The starting design is an antibody Fv that sits against a strand and neighbouring loops of a DCC family thiol-disulfide oxidoreductase from Mammaliicoccus.

Target: MKNKLILYDGDCIICNRFIDFVIKNDKRNDYYIIDNSKETISFLHKYNIEVKDVDSIIVIDDNRVLYYSDAVIEIVCDVKYKKFIYFKHVPIFLRNFLYKLFAKNRKKFQRNECALPSKEKLNKILSVKKDSDKLDKILS

Starting design: VH: QVQLVQSGAEVKKPGSSVKVSCKASGYISKNLYFSWVRQAPGQGLEWIGGISASRDTTNYNAKFQGRVTITVDKSTTTAYMELSSLRSEDTAVYFCARAFLIGNATYMSVWGQGTTVTVSS VL: DIQMTQSPSSLSASVGDRVTITCKASQSINDNLAWYQQKPGKAPKFLIYDANELKSGVPDRFSGSGSGTDFTLTISSLQPEDFATYFCQQAYSLPLTFGQGTKLEIK

Predicted starting complex, target first:
Amino acid sequence: MKNKLILYDGDCIICNRFIDFVIKNDKRNDYYIIDNSKETISFLHKYNIEVKDVDSIIVIDDNRVLYYSDAVIEIVCDVKYKKFIYFKHVPIFLRNFLYKLFAKNRKKFQRNECALPSKEKLNKILSVKKDSDKLDKILS
Amino acid sequence: QVQLVQSGAEVKKPGSSVKVSCKASGYISKNLYFSWVRQAPGQGLEWIGGISASRDTTNYNAKFQGRVTITVDKSTTTAYMELSSLRSEDTAVYFCARAFLIGNATYMSVWGQGTTVTVSS
Amino acid sequence: DIQMTQSPSSLSASVGDRVTITCKASQSINDNLAWYQQKPGKAPKFLIYDANELKSGVPDRFSGSGSGTDFTLTISSLQPEDFATYFCQQAYSLPLTFGQGTKLEIK
């Protein structure tokens, strides 16, 4: 079974409460997380995966790419609340507007203080330079 | 880079069937979305249908429903399109393509070289 | 089914010209539109997705715009290799449908 990849465009992935939520609730180990950097996007081009250069959480599931509220809905449904899928009945314009408002406010409330990351957290957060072999396994 | 290599050209008689193959190679997974598109001589592009190997679902253009069968062999990463009850107007170049999805929006990011099918008596 | 109508059906232009091709959908497709380039005897080549996003490796002289029902493809400074037929494709709903194509001839 292929894993899904979360591209996260944030200042500190390790101190991010949403990433903590994902890691704690991802019992099937469906997800790995990587920064939304130019290096990551360039690596994905090897697999003919096109990623927009936007300020968004992004989910990559094989050849399927999800942005904004679509990405959040996928993650939350996969790891915790299956009924969150009903949020897709909200028009995409409105739910993406709400996503962007929440994302802007989350940055204002993010703290620099964080505990040392657990081994579990470090194993699920990847980088192109350190984890290229693992990324190749996830994407192939 | 993903590459799609299709089977060779075919000449068929009316009423027969044709099965075109499309093998994916390179940086690919076994769970690919394949689309089939045809182009009659001097004409535009027409979507025939597609298959999601990961969701085990198949969708057909209603124009071809009942005459077309699209399958995938996950072990060889090869998609197949079989068109039956061939007519002269089915003469076309048949392309396979790897689907690229954003949300539910479907794009065709990588294309095979095409397979010419000629239906003549 | 969503009908895609391109205009013009053909046009001629010189190297260096700015060229604009339009595509109209019979209903709103948001920004779910692709552009493809096809040279004679070849498979289509993916250029643009989501109306305005360039596929990696596509030259910056190509750009796309529009949303809803009206979309454009622009080539800002035409090059000899841009001689081709261009197709739009709606990605909003099945069945996927294409415009009839625009043949770009370079003088």

Every structure and binding effect here is inferred by computation, not observed. Binder residues carry H: (heavy chain) or L: (light chain), target residues have no prefix, and numbering runs sequentially along each chain.

In CDR-H3, H:Leu101 and H:Gly103 pair their backbones with the target's at Asn63 and Val65. CDR-H1 lies by Tyr47 and Asp62, while the light chain meets Glu50 and Lys52. Each mutant is built on the current lead and compared with it, beginning with this design.

H:Ser29 in CDR-H1 hydrogen-bonds to Lys2 and Asp62. What does H:S29Y do?

The mutant ranks worse. The model cannot place it reliably, so its contacts are unknown, but a tyrosine ring may be too large for the space beside Asp62.

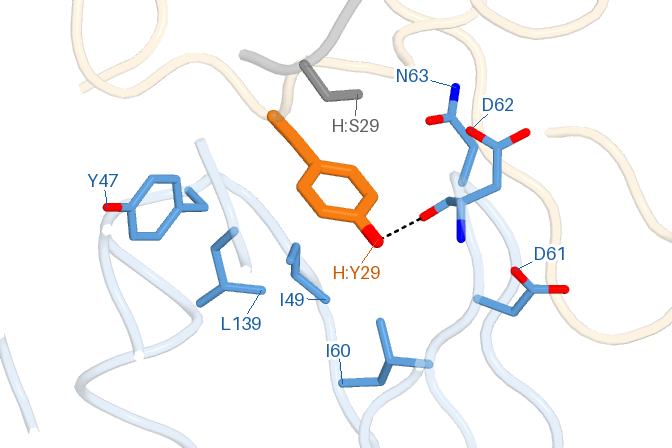
H:S29Y near Tyr47 and Asp62, with the old side chain gray, the new one orange and target residues blue. Throughout, dashed lines are the polar contacts of just the one model drawn; the text follows the consensus of the predictions, so the two can differ.

What if the same serine, with its bonds to Lys2 and Asp62, undergoes H:S29T?

This mutant is more likely to bind, by the model, and becomes the current lead. H:Thr29 gives up the Lys2 bond but keeps the one to Asp62 and packs against Tyr47 and Asp62. The H:Asn31 backbone also gains a bond to Asp62. The added methyl probably fills a small space while preserving the useful hydroxyl.

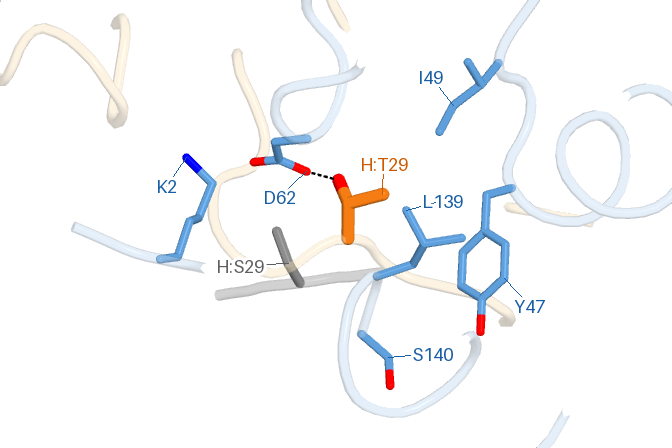
H:S29T among Lys2, Tyr47 and Asp62.

In the current lead, H:Lys30 of CDR-H1 shares a backbone hydrogen bond with Leu139 and touches Ser140, while H:Gly103 pairs with Val65. How do H:K30L and H:G103W fare together?

They rank far worse, and no dependable pose emerges. Tryptophan may crowd the close backbone pairing that glycine allows, though the effects of the two swaps cannot be separated.

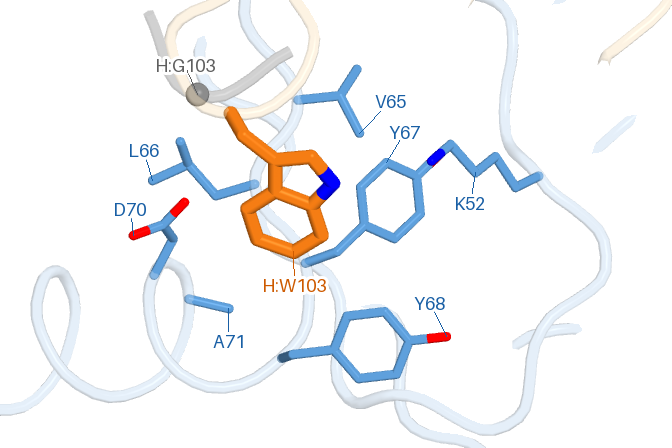
H:G103W, overlaid on the earlier design's pose, near Val65, Leu66 and Tyr67.

H:Leu101 bonds through its backbone to Asn63 and Val65 and rests against Arg64. Does H:L101K change the prediction?

It ranks about the same, so leucine stays. Lysine keeps both backbone bonds and the Arg64 contact, suggesting that the main chain does much of the work and a flexible side chain can hold its charge clear of the arginine.

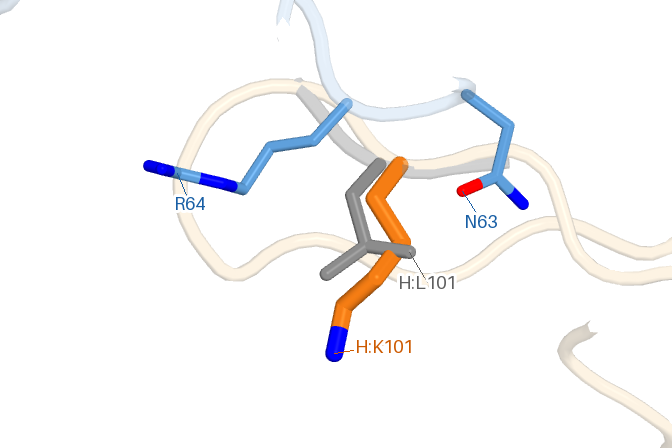
H:L101K beside Asn63 and Arg64.

H:Tyr27 in CDR-H1 lies against Lys46 and Tyr47, and the backbone of H:Ala99 in CDR-H3 bonds to Asn63. What comes of H:Y27I with H:A99T?

The mutant is expected to be a weaker binder. Isoleucine touches the same two residues and threonine adds a bond to Asn63, but Asp62 loses its packing with H:Thr29 and its bond from H:Asn31. Either swap might shift CDR-H1 enough to outweigh the added bond.

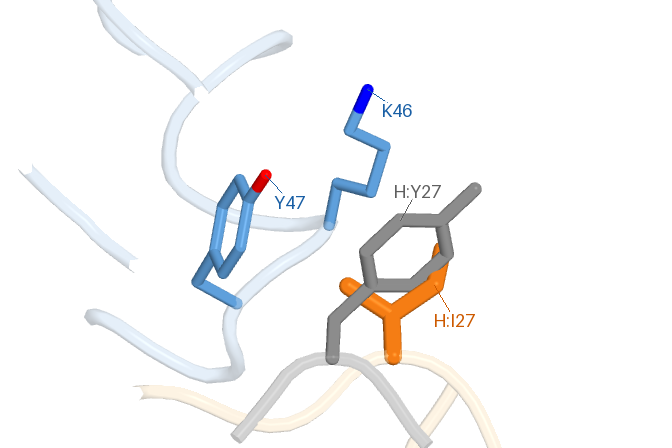
H:Y27I beside Lys46 and Tyr47.

H:Lys30 holds Leu139 and Ser140, and its neighbour H:Asn31 touches Asp62 and bonds to it through the backbone. What happens with H:K30N plus H:N31R?

By the model, binding becomes much less likely. H:Arg31 forms a salt bridge with Asp61, bonds to the Lys2 backbone and packs against Lys2 and Asp62. However, H:Asn30 makes no lasting contact, H:Thr29 lets go of Asp62, and framework residue H:Val2 stops packing against Asn48. The new bridge apparently cannot repay those losses.

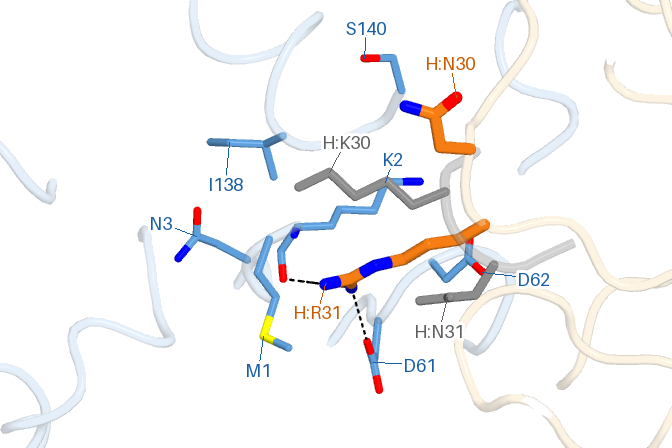
H:K30N and H:N31R near Lys2, Asp61, Asp62 and Ser140.

H:Leu101 sits against Arg64 while pairing with Asn63 and Val65. How does H:L101W compare?

It ranks far worse, and the model finds no convincing placement. Since lysine is tolerated here, the likely trouble is the broad, rigid indole, which may keep the backbones from meeting.

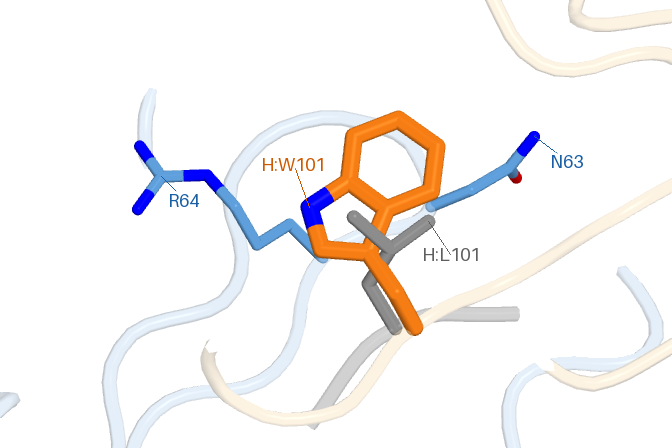
H:L101W beside Asn63 and Arg64.

L:Asp50 in CDR-L2 packs against Lys52 and forms a salt bridge with it, while H:Lys30 contacts Leu139 and Ser140. What follows from H:K30V with L:D50R?

A much weaker binder is expected, with no reliable pose. Arginine would replace attraction to Lys52 with repulsion, a plausible cause, but the heavy-chain swap may contribute too.

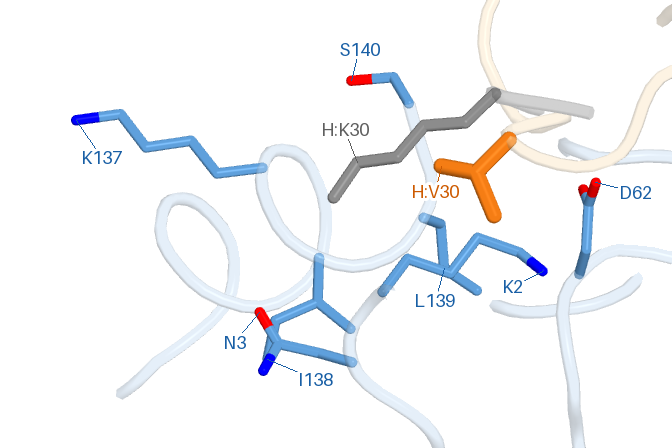
H:K30V, overlaid on the earlier design's pose, near Asp62, Leu139 and Ser140.

The framework residue L:Tyr49 lies against Glu50 and Lys52. What is the effect of L:Y49Q?

The mutant is far less likely to bind, by the model, and its position on the target is uncertain. The ring probably gives the aliphatic parts of those charged side chains a flat surface that glutamine cannot supply.

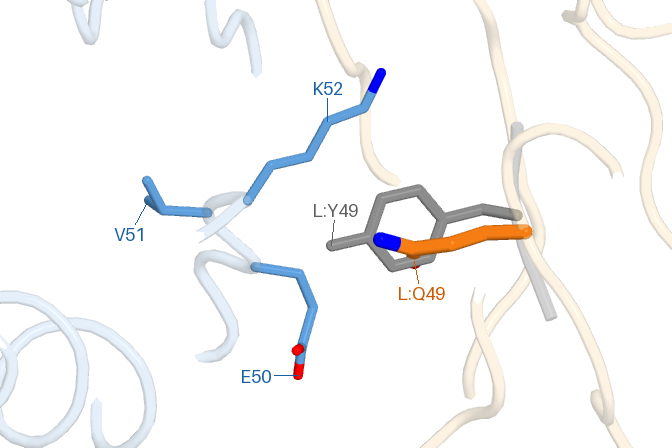
L:Y49Q near Glu50, Val51 and Lys52.

H:Tyr27 meets Lys46 and Tyr47 at the end of a target helix. Where does H:Y27N land?

It ranks worse. Asparagine still touches both residues, so the contacts alone do not explain the drop. A short polar side chain may simply cover them less well.

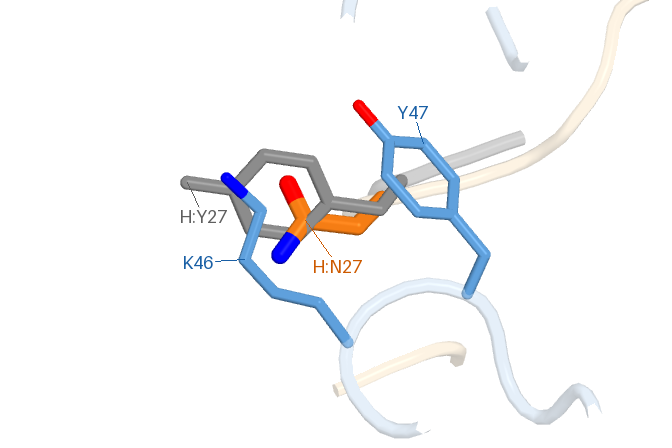
H:Y27N beside Lys46 and Tyr47.

H:Ile102 in CDR-H3 packs against Tyr67. What does the model make of H:I102T?

It expects a much weaker binder. Threonine only grazes Lys52, Val65 and Tyr67. It branches like isoleucine but is shorter and more polar, so the loss of hydrophobic contact with the ring is the likely cost.

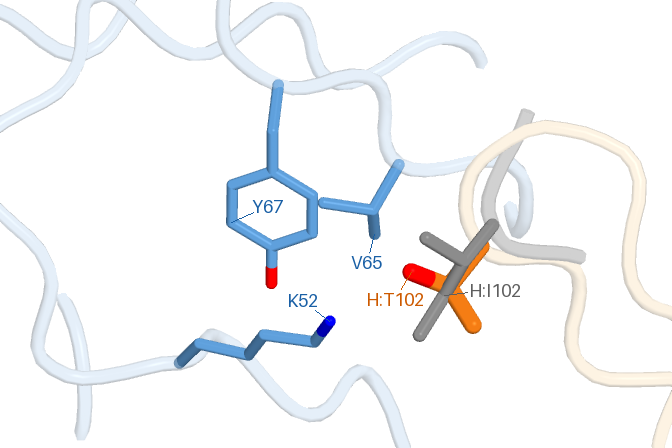
H:I102T among Lys52, Val65 and Tyr67.

H:Tyr33 in CDR-H1 rests against Asn63. How does H:Y33P fare?

It ranks better and is carried forward with H:S29T as the current lead. Proline still touches Asn63, and H:Val2 loses its packing with Asn48, neither of which explains the gain. Proline's restricted backbone might steady the loop in a suitable shape.

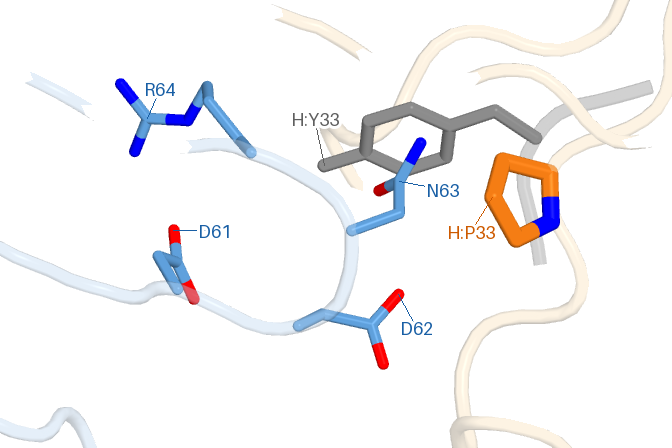
H:Y33P near Asp62, Asn63 and Arg64.

H:Phe100 in CDR-H3 packs against Glu50 and Val65, and L:Glu53 in CDR-L2 against Lys52. What about H:F100A together with L:E53S?

The pair ranks far worse. Alanine only brushes Asn48, and serine hardly reaches Lys52. Also lost are the backbone bonds from H:Lys30 to Leu139 and from H:Leu101 to Asn63, along with the H:Ile102 contact with Tyr67. The phenyl ring may brace CDR-H3, although this mutant does not isolate its role.

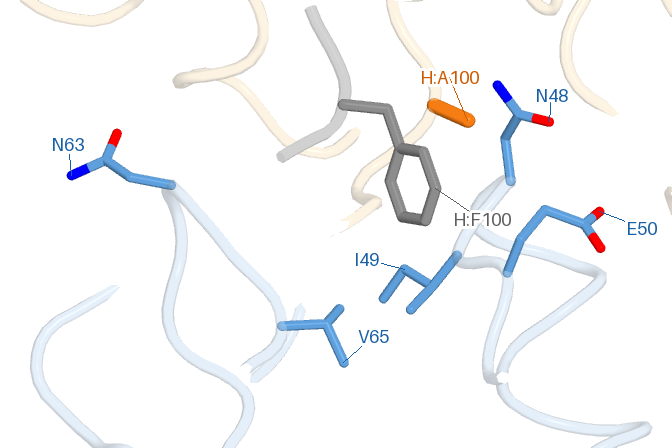
H:F100A near Asn48, Glu50 and Val65.

L:Lys55 in CDR-L2 lies against Glu50. What does L:K55V bring?

Binding is much less likely, by the model. Valine scarcely reaches Glu50. H:Val2 gains packing and a backbone bond with Asn48, but H:Asn31 stops packing against Asp62 and H:Ala99 loses its bond to Asn63. Lysine's length, and perhaps its charge near the glutamate, seems to help seat the whole Fv.

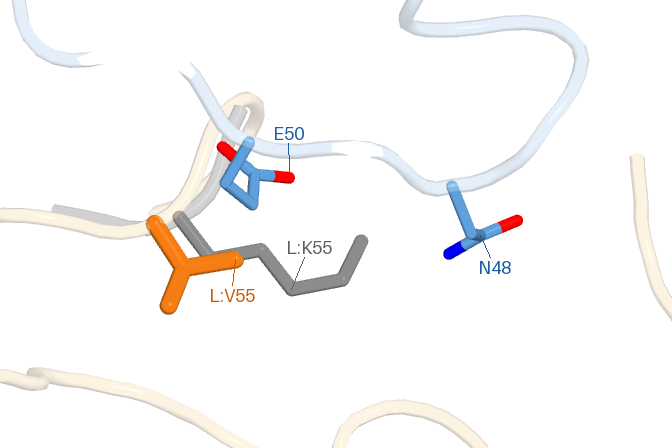
L:K55V near Asn48 and Glu50.

H:Thr29 touches Tyr47 and bonds to Asp62, while H:Lys30 now bonds through its backbone to both Asp62 and Leu139 and touches Ser140. How do H:T29R and H:K30F perform?

The result is expected to be a far weaker binder. H:Arg29 forms a salt bridge with Asp62, bonds to the Leu139 backbone and reaches Ser140. Yet H:Phe30 has no stable contact, and H:Asn31 loses its bond to Asp62. The larger residues may pull the loop's backbone away from its partners.

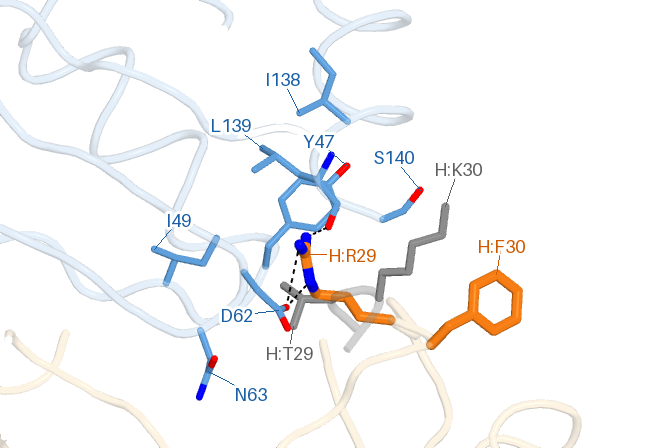
H:T29R and H:K30F near Tyr47, Asp62, Leu139 and Ser140.

With H:Tyr27 still against Lys46 and Tyr47, what does H:Y27R do?

The ranking is essentially unchanged, and tyrosine stays. Arginine keeps both contacts and adds a salt bridge with Asp136, but brings its positive charge close to Lys46. Its long side chain may stand in for the ring while the charge effects roughly cancel.

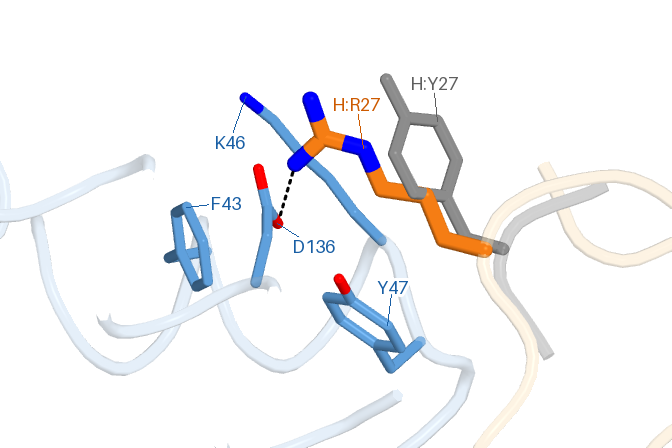
H:Y27R among Lys46, Tyr47 and Asp136.

H:Leu101 pairs with Asn63 and Val65 and touches Arg64, and L:Glu53 leans on Lys52. What results from H:L101V with L:E53V?

This mutant is expected to be a stronger binder and becomes the current lead. Both valines keep their predecessors' contacts, and H:Arg55 in CDR-H2 comes close to the like-charged Arg64, so the contacts offer no clear explanation. Valine's preference for extended backbones might favor strand pairing at H:Val101, but either swap could be responsible.

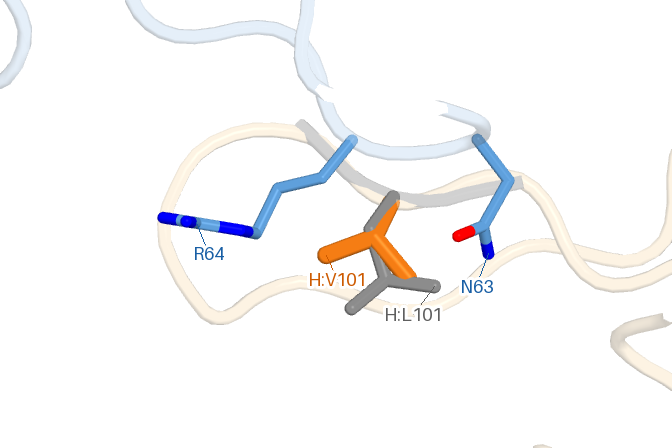
H:L101V beside Asn63 and Arg64.

That mutant is the best of the series. It carries H:S29T, H:Y33P, H:L101V and L:E53V, ranks far better than the start, and has a confidently predicted interface.

Final design: VH: QVQLVQSGAEVKKPGSSVKVSCKASGYITKNLPFSWVRQAPGQGLEWIGGISASRDTTNYNAKFQGRVTITVDKSTTTAYMELSSLRSEDTAVYFCARAFVIGNATYMSVWGQGTTVTVSS VL: DIQMTQSPSSLSASVGDRVTITCKASQSINDNLAWYQQKPGKAPKFLIYDANVLKSGVPDRFSGSGSGTDFTLTISSLQPEDFATYFCQQAYSLPLTFGQGTKLEIK

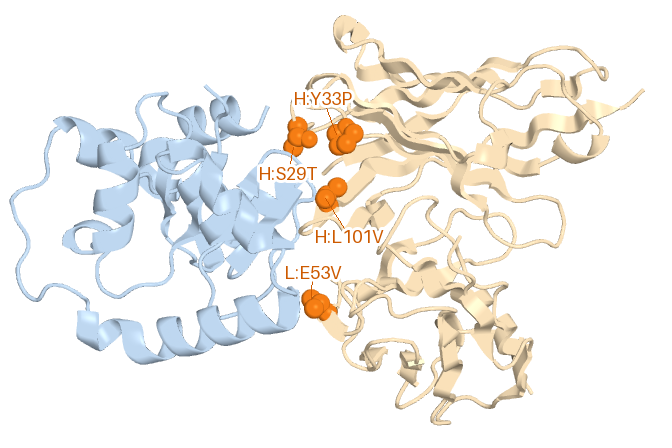
The whole final complex, with the target pale blue, the binder pale orange and side chains that differ from the start as orange spheres.

Against this target, the predictions favor a CDR-H3 whose backbone pairs with Asn63 and Val65, supported by hydrophobic packing from H:Phe100 and H:Ile102. Valine, leucine and lysine all fit at H:101, whereas tryptophan does not, and H:Gly103 is safest left small. In CDR-H1 they favor a large or long side chain at H:27, threonine's hydroxyl and methyl at H:29, and proline at H:33. H:Lys30 seems worth keeping, since every mutant replacing it ranks far worse, though each also carries a second swap.

On the light chain, the favored arrangement surrounds Glu50 and Lys52 with the aromatic L:Tyr49, the acidic L:Asp50 and the long, basic L:Lys55, while L:53 need not be charged. The predictions argue against shrinking the side chains that cover Glu50 and Tyr67, putting bulky rings at H:29 or H:101, and gaining a salt bridge at the expense of CDR-H1's hydrogen bonds to Asp62 and Leu139.